The target is a DUF4411 family protein from Actinomycetes: MYLVDSNIVINGFRTYPPDSFPSYWRAIESFVERGKFLFHEKVCEEILIHEDDKSSWLKKTVPRDCWIRRDDEIESYRAVAKWARVDRQPAYNPQEVRQFLNIADSWLVASAHAKRFTILTNETPAASKEKRIKIPDAAEAFSIPCISNLQFLRRHNLRF

The starting design is an 85-residue minibinder: SDLIRFLIELIREAENPDSYHRLYNRVSHYIPIFFYAGDDDTDDEDVEALVKIIRALRSGDPKAVRKVIKQLFKEDKKEEEEEEQ

The site combines a hydrophobic patch, formed by the target's Ile74, Tyr77, Leu101 and Trp107, with many charged residues, especially arginines. The binder's second helix lays Ile31, Pro32 and Phe35 on the patch. The following loop and third helix bring aspartates to target Arg78 and Arg85, nonpolar side chains to Ile74, and arginines to Asp71 and Asp72. Every structure and binding effect described here is computed, not measured.

The first trial changes the binder's Ile31 to Trp, Asp44 to Glu and Leu50 to Tyr, and computed binding goes down sharply. Originally, Ile31 rests against target Ile74, Tyr77 and Trp107, Leu50 touches Ile74, and Asp44 pairs with Arg78. The variant cannot be placed reliably on the target, so crowding by the larger rings is only a guess. The starting design remains the running best.

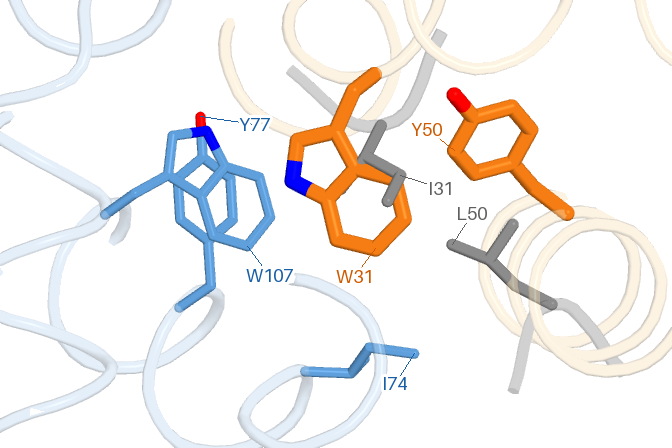
Ile31 to Trp and Leu50 to Tyr near target Ile74, Tyr77 and Trp107, with old side chains gray, new ones orange and target residues blue. These views use one predicted model apiece and draw its polar contacts as dashes; a bond that most other predictions lack is treated as absent in the text.

Changing Thr42 to Ile and Arg55 to Lys is predicted to be neutral. Position 42 hydrogen-bonds to target Arg78 through its backbone, which isoleucine does too, and lysine takes over the salt bridge to target Asp72. The chemistry that matters appears preserved, and neither replacement is kept.

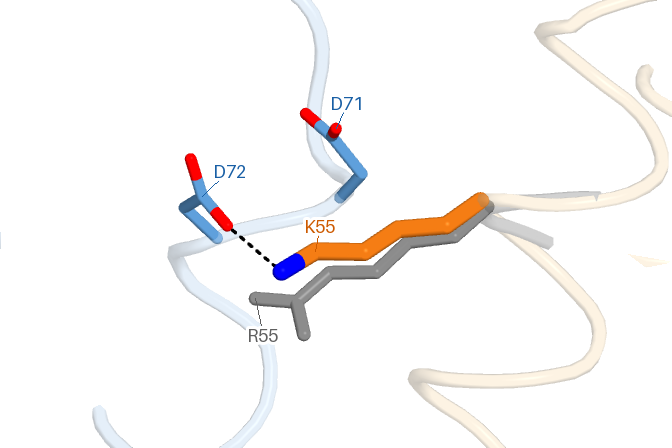
Arg55 to Lys beside target Asp71 and Asp72.

Next comes His21 to Glu, and computed binding goes up. The histidine, on the second helix, has no lasting contact with the target, whereas the glutamate forms salt bridges with target Arg64 and Arg69. That attraction seems to outweigh the like charge of target Glu41 nearby. This design becomes the running best.

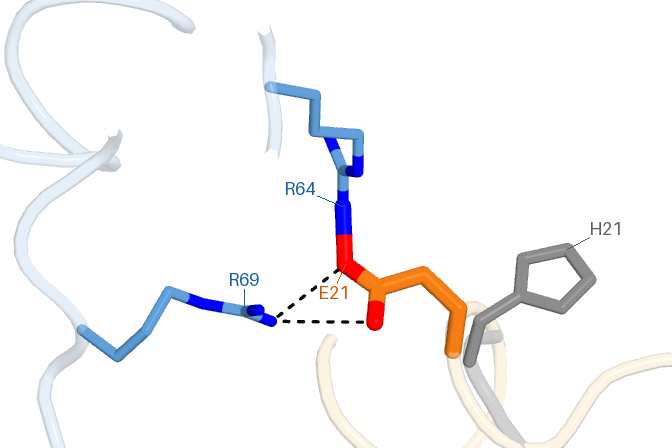
His21 to Glu with target Arg64 and Arg69.

Phe35 to Trp is predicted to be strongly deleterious. The phenylalanine lies against target Ile74, Tyr77, Arg78 and Ala81. Tryptophan loses Ala81, though it keeps the others and adds a backbone hydrogen bond to target Arg85. The larger ring may fit this surface less well, but the contacts hardly explain so large a drop. Phe35 stays.

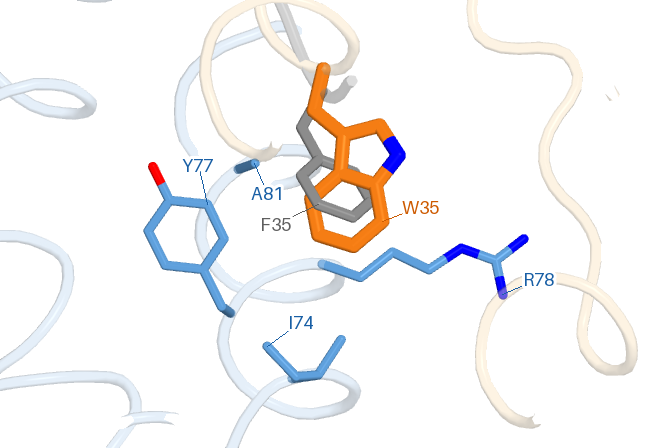
Phe35 to Trp among target Ile74, Tyr77, Arg78 and Ala81.

With Ser28 to Val and Tyr36 to Ala, computed binding goes up. Valine sits against target Arg70 as serine did, while alanine keeps the tyrosine's contact with target Arg98 and gives up Leu101. Elsewhere, binder Asp43 gains a backbone hydrogen bond to target Arg78, and binder Val47 reaches Ile74. Valine may suit the helix better, or removing a bulky ring may let the binder settle; the trial cannot separate these. Both replacements are carried forward.

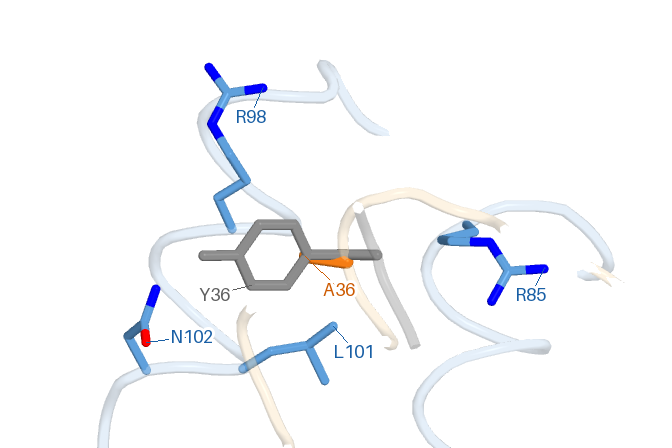
Tyr36 to Ala near target Arg85, Arg98, Leu101 and Asn102.

A trial combining Glu21 to Asp, Ala36 to Pro and Arg58 to Ile sends computed binding far down. The binder takes a different pose: Asp21 pairs with target Arg154 instead of Arg64 and Arg69, Pro36 meets target Arg14, and Ile58 lies on target Tyr16, away from the arginine's partner Asp71. A shorter acid, a proline in a helix and a lost charge could each undermine the original arrangement. All are discarded.

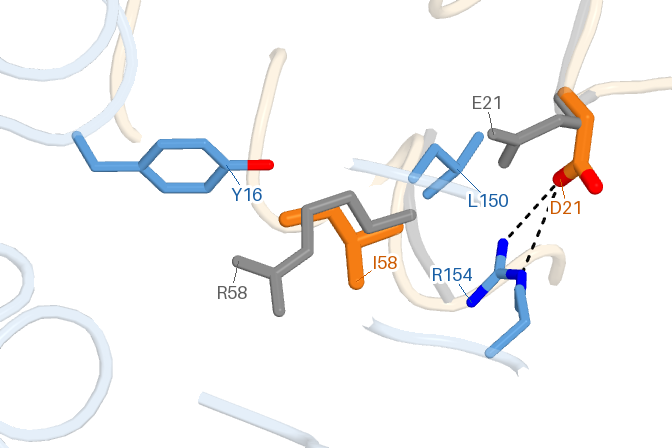
Arg58 to Ile and Glu21 to Asp near target Tyr16, Leu150 and Arg154, with the old binder laid onto the new pose.

Together, Phe35 to Leu, Leu50 to Trp and Arg58 to Lys are predicted to be deleterious. Leucine retains the phenylalanine's packing partners but loses the backbone hydrogen bond that position 35 now makes to target Arg85. Trp50, despite its size, only grazes target Ile74. Lys58 keeps the salt bridge to target Asp71 but lacks the arginine's hydrogen bond to the backbone of Arg70. Any of these losses may contribute, and the running best is unchanged.

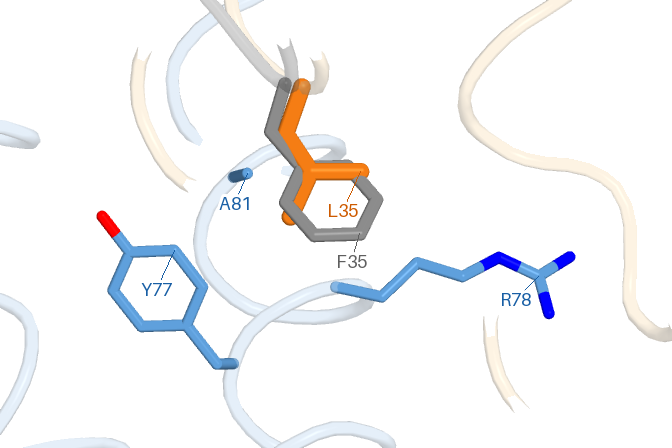
Phe35 to Leu against target Tyr77, Arg78 and Ala81.

The next trial changes His29 to Gln, Thr42 to Ile and Val51 to Ser, a set predicted to be beneficial. The contacts do not reveal why. Position 29 has no stable target partner before or after, position 42 keeps its backbone bond to target Arg78, and serine gives up most of the valine's contact with target Ile74. All three enter the running best, with no way to credit any one.

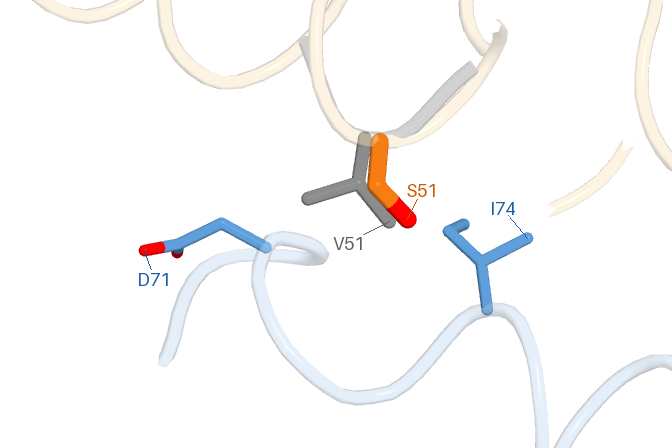
Val51 to Ser near target Asp71 and Ile74.

Computed binding goes down with Ile42 to Tyr. This loop position loses its backbone hydrogen bond to target Arg78, and on the binder's second helix, Pro32, Phe35 and Ala36 lose touch with target Asn102, Ala81 and Arg98, respectively. A large ring here may disturb how the neighbouring helix sits, so a side chain can matter even where the backbone makes the contact. Ile42 is retained.

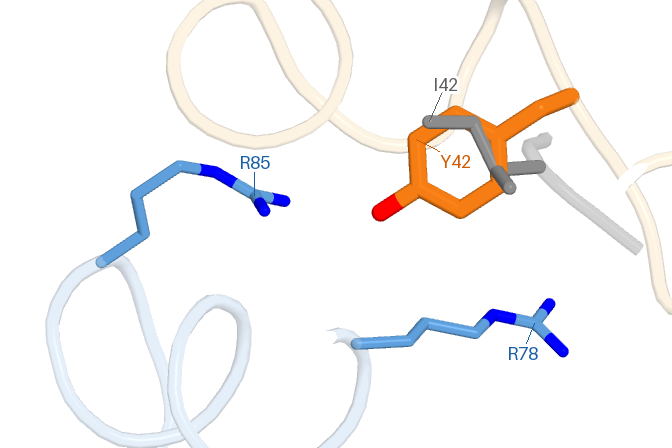
Ile42 to Tyr beside target Arg78 and Arg85.

Arg55 to Lys, now on its own, is predicted to be neutral. In the running best, the arginine only brushes target Asp71 and Asp72, while lysine lies against the former and forms a salt bridge with the latter. The new pairing may gain little because charged groups give up favourable contacts with water to make it. Arg55 stays.

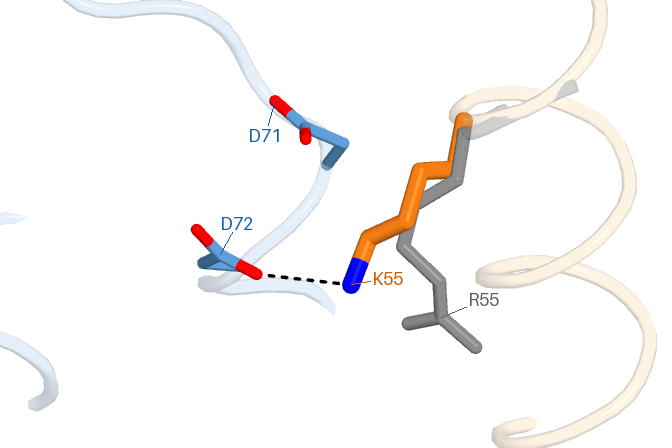
Arg55 to Lys with target Asp71 and Asp72.

When a trial brings together Phe35 to Trp, Val47 to Ile and Arg66 to Ile, computed binding goes down. Tryptophan again loses target Ala81, this time along with the backbone bond to Arg85. Ile47 keeps the valine's contacts with target Ile74, Glu75 and Arg78, and position 66, on the fourth helix, has no steady contact either way. Given its earlier result alone, the tryptophan is the likeliest cause. The set is dropped.

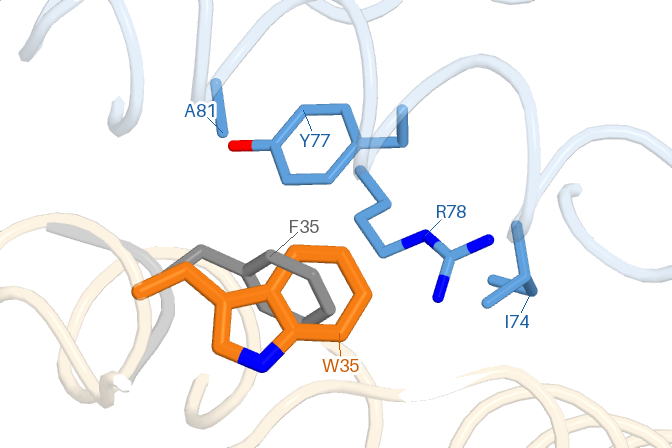
Phe35 to Trp with target Ile74, Tyr77, Arg78 and Ala81.

The combination of Pro32 to Lys, Val47 to Leu and Ile54 to Val is predicted to be deleterious. Lys32 leaves target Leu101, lies along Tyr77 and Trp107, and hydrogen-bonds to Asn102. Binder Ile31 loses those same aromatic rings, suggesting that the lysine displaces a better nonpolar partner. Leu47 also loses target Ile74, while Val54 keeps the isoleucine's contacts. The cause may be shared, and the running best stands.

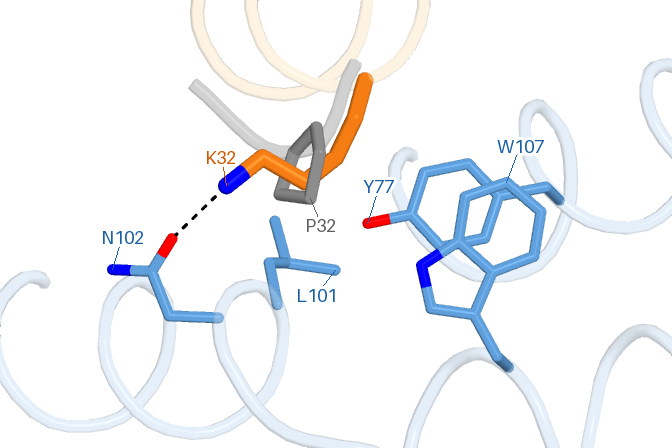
Pro32 to Lys among target Tyr77, Leu101, Asn102 and Trp107.

With Val28 to Met, Phe35 to Asp and Ile42 to Tyr, computed binding goes down steeply. Methionine adds a contact with target Ile74, and the other replacements keep their predecessors' partners. Yet aspartate puts a charge where a nonpolar ring covered target Tyr77 and Ala81, which is probably costly. The contacts with target Asn102 and Arg98 vanish, as they did with Tyr42 alone, and binder Asp40 loses its salt bridge to target Arg85. Nothing is carried forward.

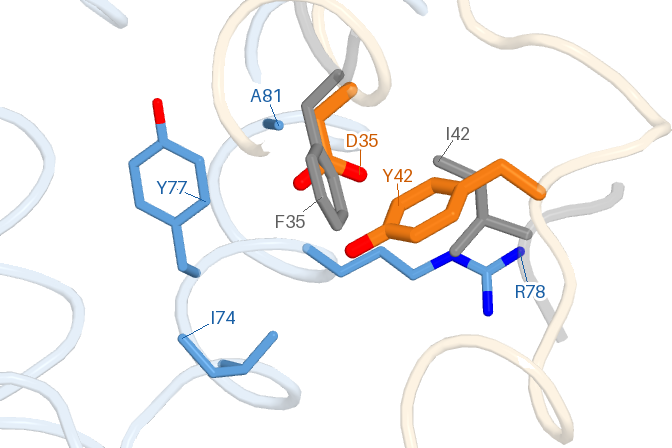
Phe35 to Asp and Ile42 to Tyr near target Ile74, Tyr77, Arg78 and Ala81.

Changing Tyr24 to Gln, Asp43 to Trp and Arg58 to Gln is predicted to be highly deleterious. The tyrosine rests on target Glu41 and Arg69 and hydrogen-bonds to Glu41 and the backbone of Arg70, whereas glutamine scarcely reaches Glu41. Gln58 cannot form the salt bridge to target Asp71, though Trp43 keeps its backbone bond to target Arg78. Binder Glu21 and Asp40 also lose their pairings with target Arg69 and Arg85. This broad loss of polar contacts plausibly explains the drop, and the variant is set aside.

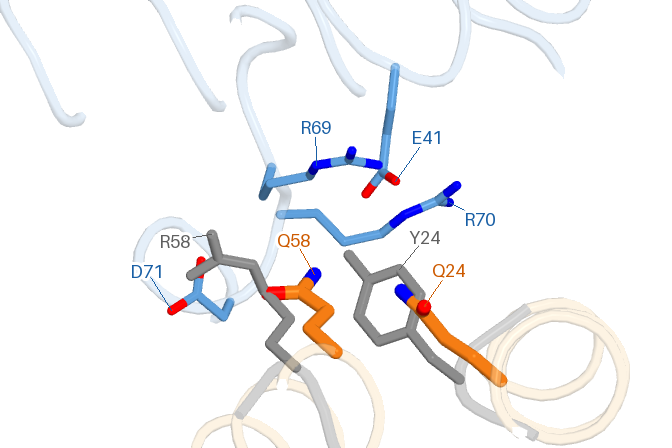
Arg58 to Gln and Tyr24 to Gln with target Glu41, Arg69, Arg70 and Asp71.

Pro32 to Val leaves computed binding about the same. Valine, also compact and nonpolar, sits against target Leu101 and Asn102 as proline does, and the gains and losses elsewhere apparently balance. Pro32 stays.

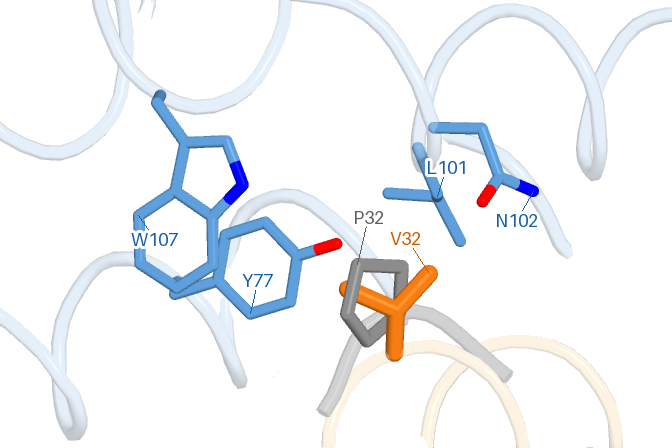
Pro32 to Val among target Tyr77, Leu101, Asn102 and Trp107.

The overall best design carries His21 to Glu, Ser28 to Val, His29 to Gln, Tyr36 to Ala, Thr42 to Ile and Val51 to Ser. Its computed binding is far better than that of the start, and its interface is predicted with confidence.

Its sequence is: SDLIRFLIELIREAENPDSYERLYNRVVQYIPIFFAAGDDDIDDEDVEALSKIIRALRSGDPKAVRKVIKQLFKEDKKEEEEEEQ

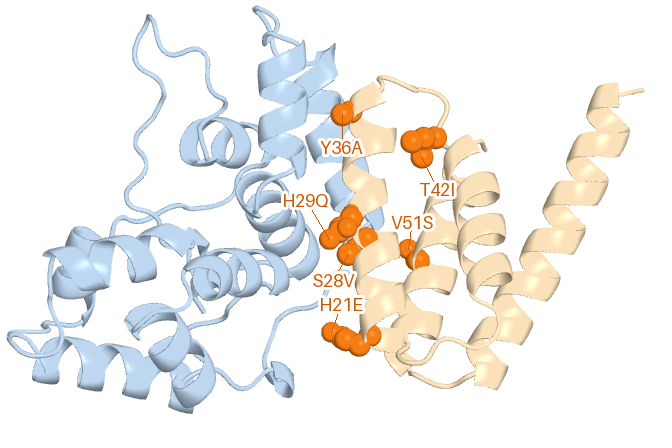
The whole final complex, with the target pale blue, the binder pale orange and side chains that differ from the start as orange spheres.

Against this target, the predictions favour a closely fitted nonpolar centre. The binder's Phe35 covers target Tyr77, Arg78 and Ala81, its Ile31 meets Tyr77 and Trp107, and a compact proline or valine at 32 meets Leu101. From the third helix, Val47, Leu50 and Ile54 gather around target Ile74. Valine at 28 and alanine at 36 are favoured as a pair.

Around that centre, they favour complementary polar groups. The clearest case is glutamate at binder position 21, facing target Arg64 and Arg69. The best design also keeps Asp40 and Asp44 opposite target Arg85 and Arg78, Tyr24 against target Glu41, and Arg58 against target Asp71, although none of these is tested alone. Binder position 55 accepts either arginine or lysine.

The predictions argue most directly against tryptophan at 35 and tyrosine at 42. With less certainty, because the replacements come in groups, they also disfavour large aromatics at 31 and 50, lysine at 32, aspartate or leucine at 35, proline at 36, and giving up Tyr24 or the positive charge at 58.